# Binding a DUF4369 Domain from Bacteroides: What the Interface Asks For

The target is a DUF4369 domain-containing protein from Bacteroides, and the sequence here may be one domain of it.

Target: MRKLIYTFGMIVAMAMTACSNPREAVIDGEMTAEGWNGKNIELINSVTNEVISQTRIEDNEFEFRLVPDTPFIATLKIQSEDMDIPYILPVAVEMGRITVKAGMETLTTGTPLNTRLQQFMVRKSDLALPDTLSLEEYKKEFRAFIEQEIENNKDCPALVGFIKKAYLR

Its binding site poses a mixed chemical problem. One side offers nonpolar and aromatic side chains on strands and loops, among them W36, M83, I85, Y87, I88, P90 and M104, with the acids E34, D82, D84 and E105 scattered between them. The other side is helical: L135, Y138, F142 and F162 sit near the basic residues K124, K139 and R143. A binder has to cover greasy surface without stranding charge.

The starting binder is a 71-residue minibinder with three helices and a short C-terminal tail. Helix 3 supplies most of its contacts.

Starting binder: MEELRRGLRRAKEQVVFLDDEEAKKKIEVLRKEVEKVIDDDDSDDEDKKKARQIMASIKQYLWFNVFFPIN

The two are predicted to dock like this:
Amino acid sequence: MRKLIYTFGMIVAMAMTACSNPREAVIDGEMTAEGWNGKNIELINSVTNEVISQTRIEDNEFEFRLVPDTPFIATLKIQSEDMDIPYILPVAVEMGRITVKAGMETLTTGTPLNTRLQQFMVRKSDLALPDTLSLEEYKKEFRAFIEQEIENNKDCPALVGFIKKAYLR
Amino acid sequence: MEELRRGLRRAKEQVVFLDDEEAKKKIEVLRKEVEKVIDDDDSDDEDKKKARQIMASIKQYLWFNVFFPIN
């Protein structure tokens, strides 16, 4: 009886410490500033706009766990009644451990598709165009950049799907 | 406070590239709210915390929805 109780306790502890399926995506998020606790955060498929999951930010932290059928790009979204503009951040969902530091500056690490997504976002933000362009000329150059990115990333359906949905409207 | 001032200047430059007129109006209102906190010597820590949240949301919204032609 005492031996069986110890065995059951070890099994429960092992199950409680067995924190991941090998195919599981784990998003571990940290807000780098105060004031976010108690707010709801949603994980949204960036292509379909479906809310996949939601949780509450506690102790400046949030977590999502899921097993994706295939890798895809999602949007993290914090919305509350006291915010006129939601806080949004793209993240790739793929098996592995994904670390998100979110705030005024952001950093997402841990998996290859997240690295590729961030490299795209950096190339987009670093796009060097003459400051003499009209708004119409600027939009044409941005579209040309996006079309080139789609071509350059043909081997990555998750990234291409996101780029088309977000920037070819 | 310098980080907020920098963020306000950059947001003003970026907002013209949004296609969404409602978002432009909301961002301009929010920028003014942040500016009031910066300019008010009597603002407390809660006001400053909210201003940083607002600025973070503006920055990420523009980063997601707008691109930068020059750093």

Structures and outcomes alike are computed, not measured: every verdict on binding below rests on a model's prediction. The starting binder is the first incumbent, and each variant is compared with the incumbent of its moment.

## 1. Q53Y

Q: Q53, on the binder's helix 3, packs on the target's W36, and its side chain hydrogen-bonds to the backbone of G35. If Q53Y were the only difference from the incumbent, would predicted binding remain the same?

A: No, it would decrease, and the incumbent stays. Y53 actually reaches more of the target, packing on G35, W36, K39, D82 and M83 and hydrogen-bonding to D82. Binder L30 loses its contact with target D84, but the contacts as a whole don't explain the decline.

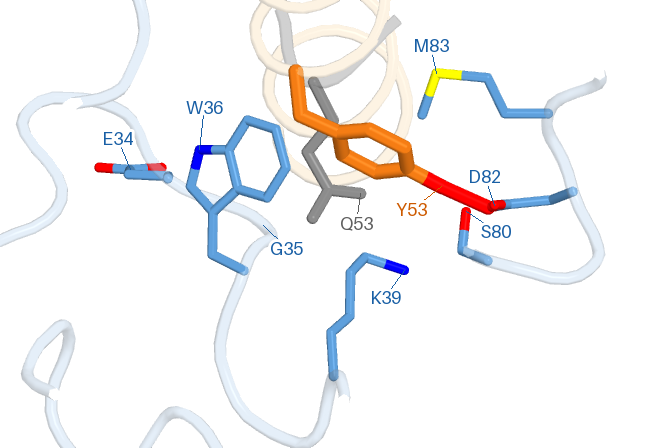
Close-up of Q53Y, with the old side chain in gray, the new one in orange and target residues including G35, W36, D82 and M83 in blue. Each close-up shows one of several predicted models, with close polar atoms joined by dashes; the discussion ignores those that don't recur across predictions.

## 2. Y61H/W63Q

Q: Both residues sit on helix 3. Y61 packs on target I85; W63 packs on target M121, while its backbone hydrogen-bonds to K124. Consider Y61H/W63Q. Does it raise, lower, or preserve predicted binding?

A: Lowers it, so the incumbent stays. H61 touches I85 and I88 and hydrogen-bonds to the backbone of P86, but Q63 keeps only its backbone bond to K124. The whole pose shifts, and binder F17, K26 and I27 lose contacts with Y138 and I85. Replacing a large aromatic with a polar side chain at 63 is a likely cost, though the mutations are not separated.

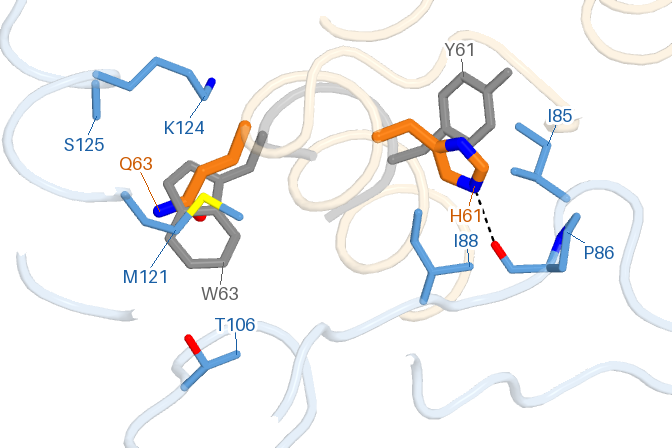
Close-up of Y61H and W63Q beside target residues including I85, P86, I88, M121 and K124.

## 3. K49I/F67G

Q: K49, on helix 3, packs on target E34 and G35 and forms a salt bridge with E34. F67, in the tail, packs on Y138 and F142, with a backbone hydrogen bond to Y138. Does K49I/F67G make this a weaker predicted binder?

A: No, a stronger one, and it becomes the new incumbent. I49 still packs on E34, while G67 hardly meets Y138 or F142. Next door, binder F68 now packs on L135 and K139, and P69 on R169. Two salt bridges, D19 to K139 and K59 to E105, disappear. Perhaps a small residue at 67 lets the neighboring aromatic settle, but the pair arrives together and neither mutation can claim the gain.

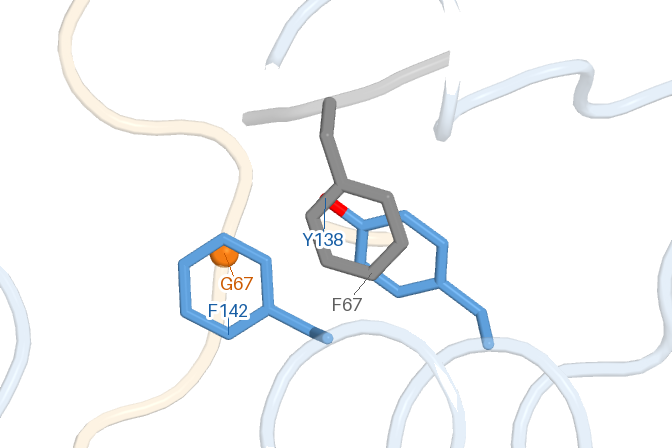
Close-up of F67G, with target residues Y138 and F142 and the old binder laid onto the new pose.

## 4. S57T

Q: S57, on helix 3, packs on target Y87. Explain how S57T changes predicted binding.

A: It leaves binding about as it is, and the incumbent stays. T57 keeps Y87 and adds I85, while binder Q53, M55 and A56 each lose a contact nearby. One small, uncharged polar side chain replaces another, so a muted effect is plausible.

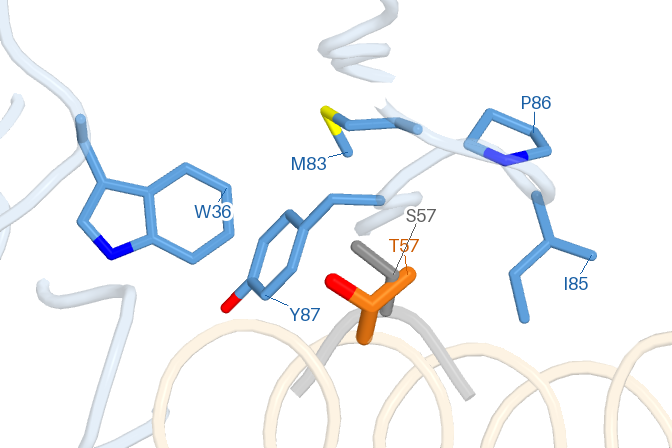
Close-up of S57T, with target residues W36, M83, I85, P86 and Y87.

## 5. K59R/F64Y/F68D

Q: On helix 3, K59 packs on target M104 and its side chain hydrogen-bonds to that residue's backbone. F64 packs on I88, P90 and F162, with a backbone hydrogen bond to Y167. In the tail, F68 packs on L135, Y138 and K139. If these three mutations were the only differences from the incumbent, would predicted binding remain the same?

A: No, it would decrease, and the incumbent stays. R59 keeps only the packing on M104. Y64 loses F162 but gains a backbone hydrogen bond to K124. D68 leaves all three old partners for F142. Trading an aromatic ring for a charged side chain at 68 probably hurts, though the combination hides each share.

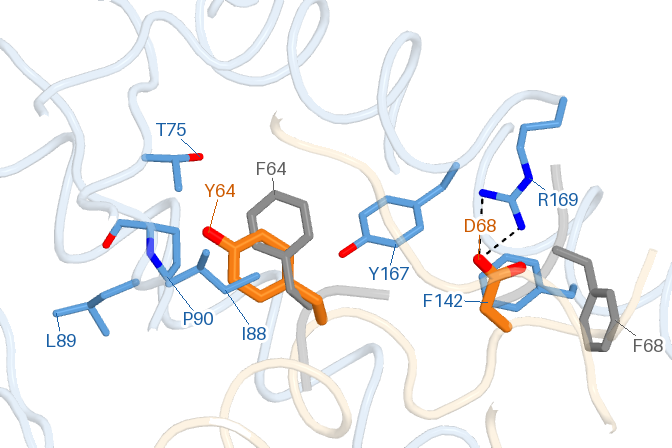
Close-up of F64Y and F68D near target residues including I88, P90, F142 and Y167.

## 6. K26H/F64H

Q: K26, on helix 2, packs on target I85. F64, on helix 3, packs on I88, P90 and F162, with its backbone bonded to Y167. Consider K26H/F64H. Does it raise, lower, or preserve predicted binding?

A: Lowers it, by a large margin, and the incumbent stays. H26 moves to D84. H64 keeps I88, P90 and the backbone bond but loses F162. Binder W63 also drops P90, and the backbone bond from V66 to K124 vanishes. A smaller, more polar ring at 64 may suit this greasy patch poorly, but K26H could share the blame.

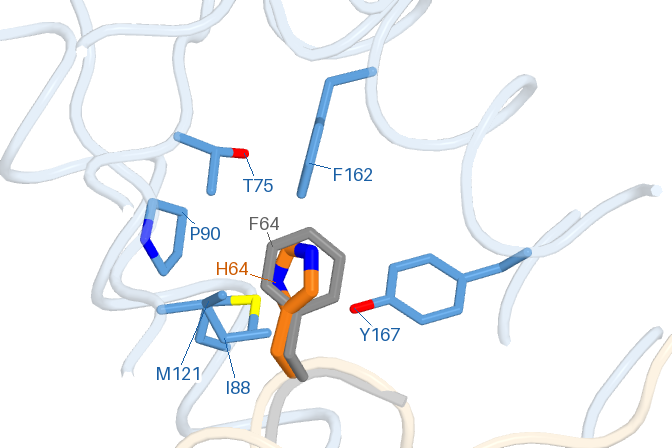
Close-up of F64H, with target residues including I88, P90, M121, F162 and Y167.

## 7. R10E/S57F/I70L

Q: R10, on helix 1, has no steady target contact. S57, on helix 3, packs on target Y87. I70, in the tail, packs on R143, I146 and L168 and pairs backbone to backbone with Y167 and R169. Does R10E/S57F/I70L make this a weaker predicted binder?

A: Yes, much weaker, and the incumbent stays. The model no longer settles on a trustworthy placement, so there are no new contacts to read. A bulky ring where a small serine sits is one suspect, but three mutations change at once and none can be singled out.

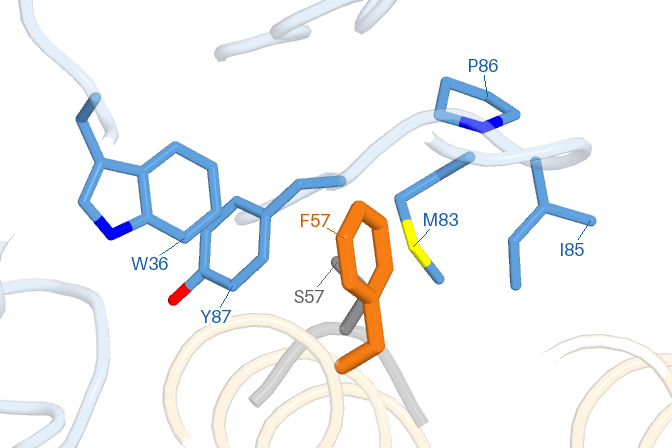
Close-up of S57F, with target residues W36, M83, I85, P86 and Y87.

## 8. N71H

Q: N71 is the last residue of the binder's tail and only grazes target R143 and R169. Explain how N71H changes predicted binding.

A: It leaves binding about as it is, and the incumbent stays. H71 has no steady contact with the target. With so little held by the original side chain, there is likely little to lose.

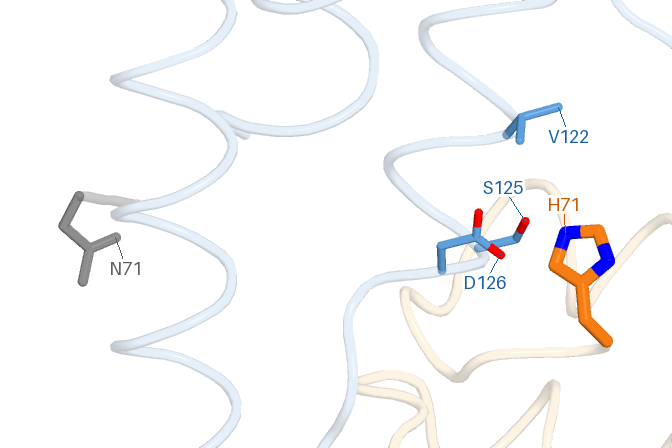
Close-up of N71H, with target residues V122, S125 and D126 and the old binder laid onto the new pose.

## 9. F17I

Q: F17, on helix 1, packs on target Y138. If F17I were the only difference from the incumbent, would predicted binding remain the same?

A: No, it would decrease, and the incumbent stays. I17 touches both L135 and Y138, and binder D19 regains its salt bridge with K139. But binder F68 lets go of L135 and K139, and S57 of Y87. Isoleucine is nonpolar too, so the missing aromatic ring is the likelier cause.

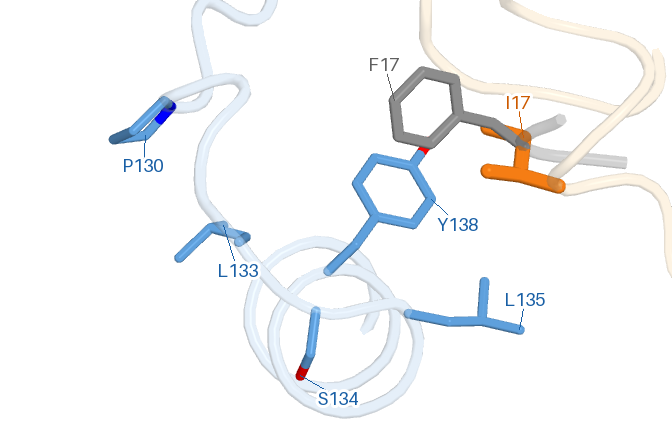
Close-up of F17I, with target residues including L133, L135 and Y138.

## 10. Y61L/W63F

Q: On helix 3, Y61 packs on target I85. W63 packs on P90 and M121, with a backbone hydrogen bond to K124. Consider Y61L/W63F. Does it raise, lower, or preserve predicted binding?

A: Lowers it, by a large margin, and the incumbent stays. L61 keeps I85; F63 keeps M121 and the backbone bond, gains S125 and loses P90. The pose shifts again: F17 leaves Y138, K26 leaves I85, and the salt bridge from binder K50 to target D82 breaks. Both replacements are nonpolar but smaller, so lost bulk is a reasonable inference, with the two shares unresolved.

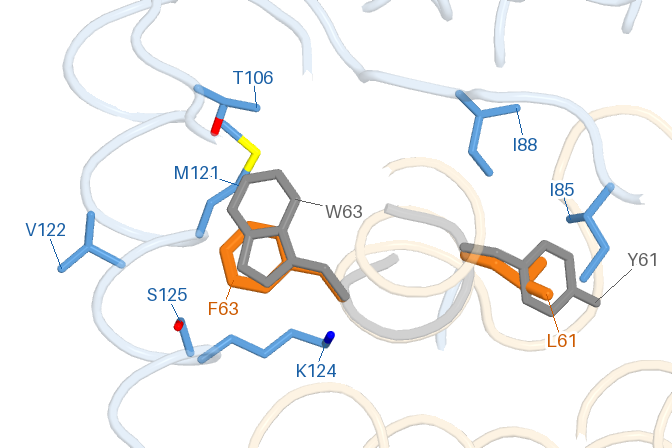
Close-up of Y61L and W63F, with target residues including I85, I88, M121, K124 and S125.

## 11. Q60S

Q: Q60, on helix 3, packs on target Y87, and its side chain hydrogen-bonds to the backbone of I88. Does Q60S make this a weaker predicted binder?

A: No, predicted binding is about unchanged, and the incumbent stays. S60 keeps both the packing and the hydrogen bond, which probably explains the tie. Elsewhere, D19 gains a salt bridge with K139, while K59 loses its hydrogen bond to the backbone of M104.

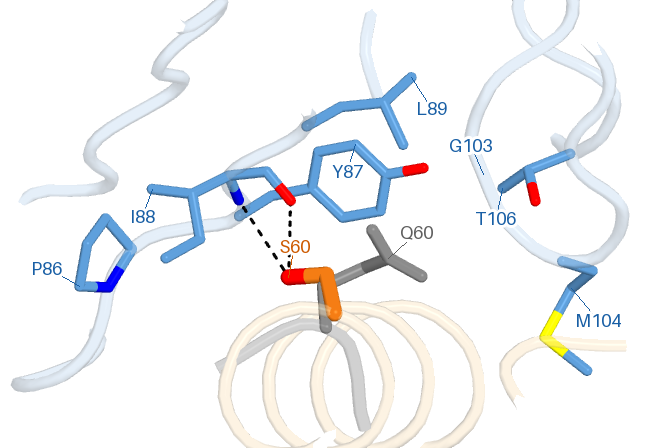
Close-up of Q60S, with target residues including Y87, I88, M104 and T106.

## 12. R52K/G67P

Q: R52, on helix 3, barely reaches target M104, and G67, in the tail, only brushes Y138 and F142. Explain how R52K/G67P changes predicted binding.

A: It leaves binding about as it is, and the incumbent stays. K52 still just reaches M104, and P67 now packs on F142. Salt bridges form from D19 to K139 and K59 to E105, but W63 loses P90 and V66 its backbone bond to K124. Gains and losses may cancel; position 52 also keeps its positive charge.

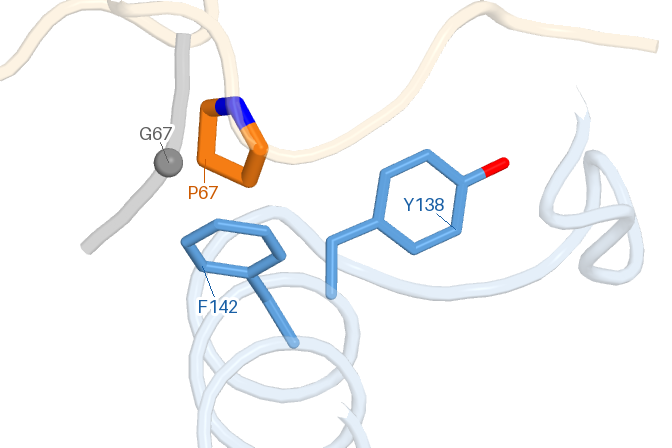
Close-up of G67P, with target residues Y138 and F142.

## 13. I54R/Y61F/F64Y

Q: All three residues lie on helix 3. I54 packs on target M83, and Y61 on I85. F64 packs on I88, P90 and F162, with a backbone bond to Y167. If these mutations were the only differences from the incumbent, would predicted binding remain the same?

A: Yes, it would remain about the same, and the incumbent stays. R54 forms a salt bridge with D84, while F61 scarcely meets I85 and I88. Y64 keeps all its packing, hydrogen-bonds to T75 and adds a backbone bond to K124. The new polar contacts may be offset by the weaker contact at 61, but the combination cannot show it.

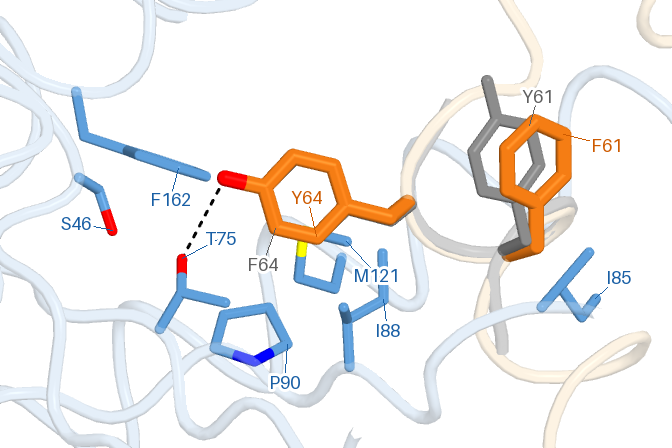
Close-up of Y61F and F64Y, with target residues including T75, I85, I88, P90 and F162.

## 14. F17Y

Q: F17, on helix 1, packs on target Y138. Consider F17Y. Does it raise, lower, or preserve predicted binding?

A: Raises it, and F17Y joins the new incumbent. Y17 packs on A128, L135 and Y138, and its side chain hydrogen-bonds to the backbone of L133. Binder K59 also regains its salt bridge with E105. This mutation stands alone, so the gain belongs to it: the ring stays, and the added hydroxyl likely pays for itself with the hydrogen bond.

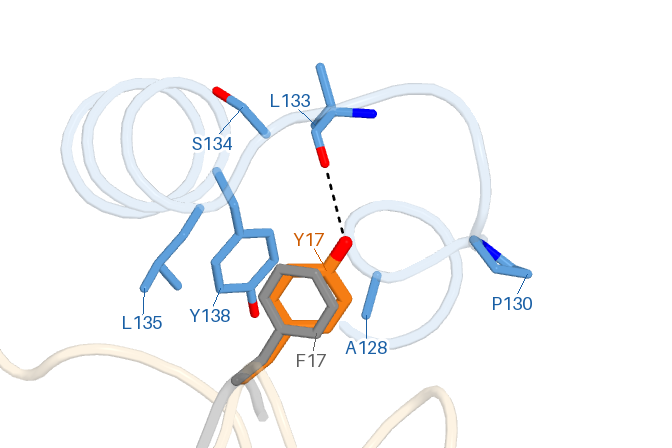
Close-up of F17Y, with target residues including A128, L133, L135 and Y138.

## 15. Q53M/K59L/F64Y

Q: All three sit on helix 3. Q53 packs on target G35 and W36 and its side chain hydrogen-bonds to the backbone of G35. K59 packs on M104, hydrogen-bonds to its backbone and pairs with E105. F64 packs on I88 and F162, with backbone bonds to K124 and Y167. Does Q53M/K59L/F64Y make this a weaker predicted binder?

A: No, a stronger one, and it becomes the new incumbent. M53 packs on G35, W36, K39 and M83, and L59 keeps M104. Y64 hydrogen-bonds to T75, packs on T75, I88, L89, P90 and F162, and keeps both backbone bonds. Nonpolar side chains probably suit W36, M83 and M104 well enough to repay the lost polar bonds, but no single mutation earns the credit.

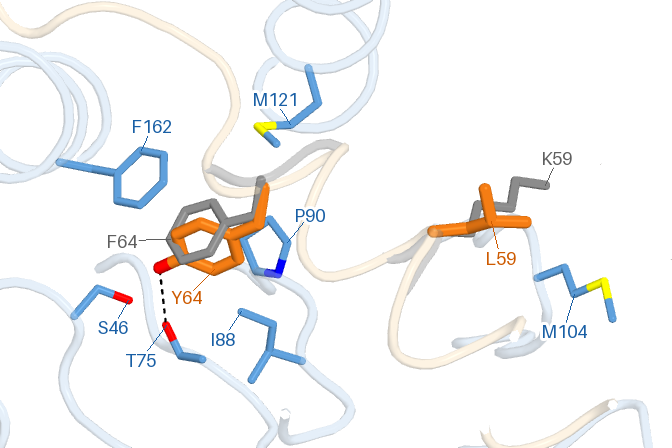
Close-up of K59L and F64Y, with target residues including T75, I88, P90, M104 and F162.

## 16. S57D/P69D

Q: S57, on helix 3, packs on target Y87. P69, in the tail, packs on Y167 and R169. Explain how S57D/P69D changes predicted binding.

A: It erodes binding, and the incumbent stays. D57 touches I85 and Y87, while D69 hardly meets Y167 or R169. Binder Y61 also loses P86 and I88. A negative charge set against nonpolar I85 is a likely penalty, though the two mutations are not separated.

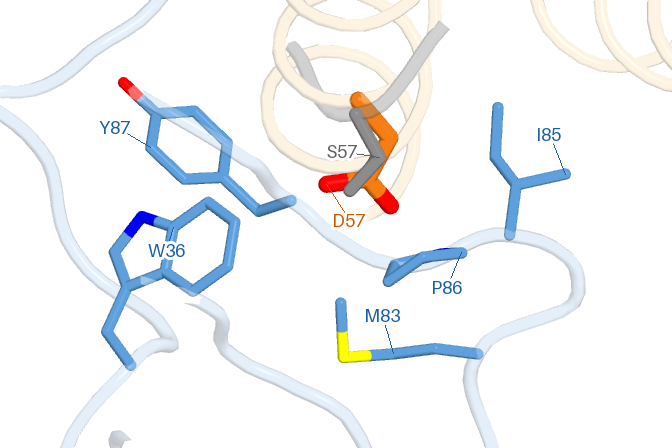
Close-up of S57D, with target residues W36, M83, I85, P86 and Y87.

## 17. E13A/A56V

Q: E13, on helix 1, has no steady target contact. A56, on helix 3, packs on target Y87 and M104. If E13A/A56V were the only difference from the incumbent, would predicted binding remain the same?

A: No, it would decrease, and the incumbent stays. A13 still touches nothing steadily. V56 adds W36 and G103 to its old partners, and R10 gains a salt bridge with E105. Against that, K50 loses its salt bridge with D82, and R52 its contact with M104. The lost charge pair may matter, but the contacts don't settle it.

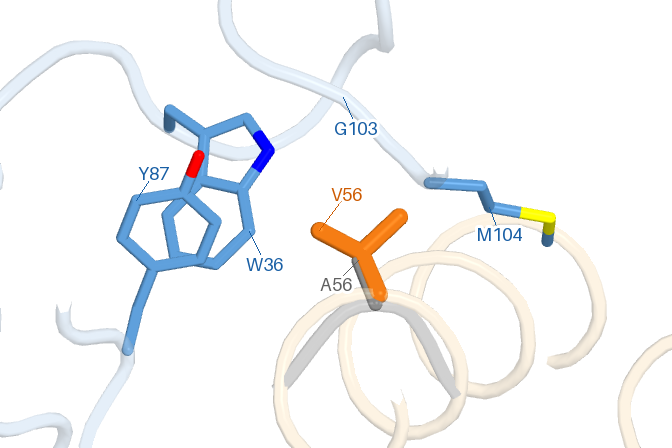
Close-up of A56V, with target residues W36, Y87, G103 and M104.

## 18. E13I/V66M/F68Q

Q: E13, on helix 1, has no steady target contact. In the tail, V66 makes a backbone hydrogen bond to target K124, and F68 packs on L135, Y138 and K139. Consider E13I/V66M/F68Q. Does it raise, lower, or preserve predicted binding?

A: Lowers it, and the incumbent stays. I13 packs on D131. M66 keeps its backbone bond and adds S125 and A128. Q68 abandons its old partners and only skims A166 and Y167, while I70 loses its backbone pairing with Y167. Losing the aromatic at 68 is the likeliest cost, though the mutations come as a set.

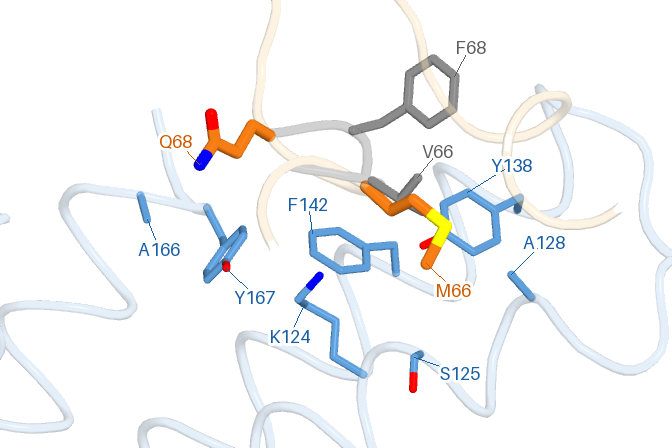
Close-up of V66M and F68Q, with target residues including K124, S125, Y138 and Y167.

## 19. F68Y

Q: F68, in the tail, packs on target L135, Y138 and K139. Does F68Y make this a weaker predicted binder?

A: No, predicted binding is about unchanged, and the incumbent stays. Y68 packs on the same three residues. The ring is kept and its hydroxyl finds no new partner, which fits the tie.

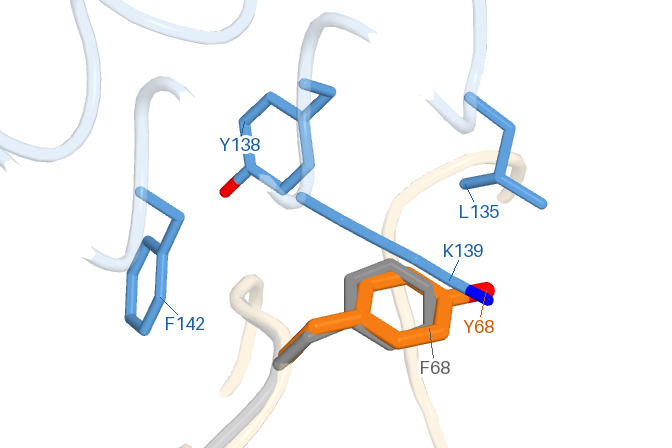
Close-up of F68Y, with target residues L135, Y138, K139 and F142.

## The overall best

Q: Which design finishes as the incumbent?

A: The one reached with Q53M/K59L/F64Y, which also carries K49I, F67G and F17Y. It is predicted to bind far better than the starting binder, and its modelled interface is confident.

Final binder: MEELRRGLRRAKEQVVYLDDEEAKKKIEVLRKEVEKVIDDDDSDDEDKIKARMIMASILQYLWYNVGFPIN

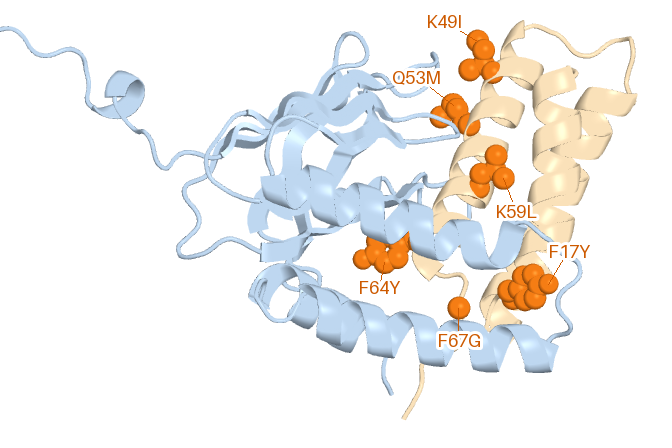
The whole final complex, with the target in pale blue, the binder in pale orange and the side chains that differ from the start as orange spheres.

## What this target wants from a binder

Q: Which positions carry the interface, and what does each need?

A: The predictions favor aromatic side chains at the main anchor points. Position 17 gives the clearest lesson, because its mutations are tested alone: tyrosine beats phenylalanine, and isoleucine falls behind. Position 68 wants a ring against L135, Y138 and K139; phenylalanine and tyrosine tie there, and both sets that remove the ring do worse. W63 looks worth keeping, since both variants that replace it decline, though Y61 changes each time. At 64, tyrosine can reach T75 while covering I88, P90 and F162, but its record is mixed: it appears in a worse, a level and a better combination.

Around W36, M83 and M104, nonpolar side chains at 53 and 59 belong to a winning set. Bulk alone is no guide, since tyrosine at 53 does worse by itself. Isoleucine at 49 and glycine at 67 also arrive in a winning pair, so their separate values stay open.

Q: What is best avoided?

A: The predictions disfavor sets that put aspartate at 57, 68 or 69, or histidine at 64. Position 57 tolerates threonine, while the set with phenylalanine there fails badly. Position 60 accepts serine, and position 71 hardly matters. Finally, a longer contact list is no promise of better predicted binding: Q53Y and E13A/A56V both gain contacts at the mutated site and still lose ground.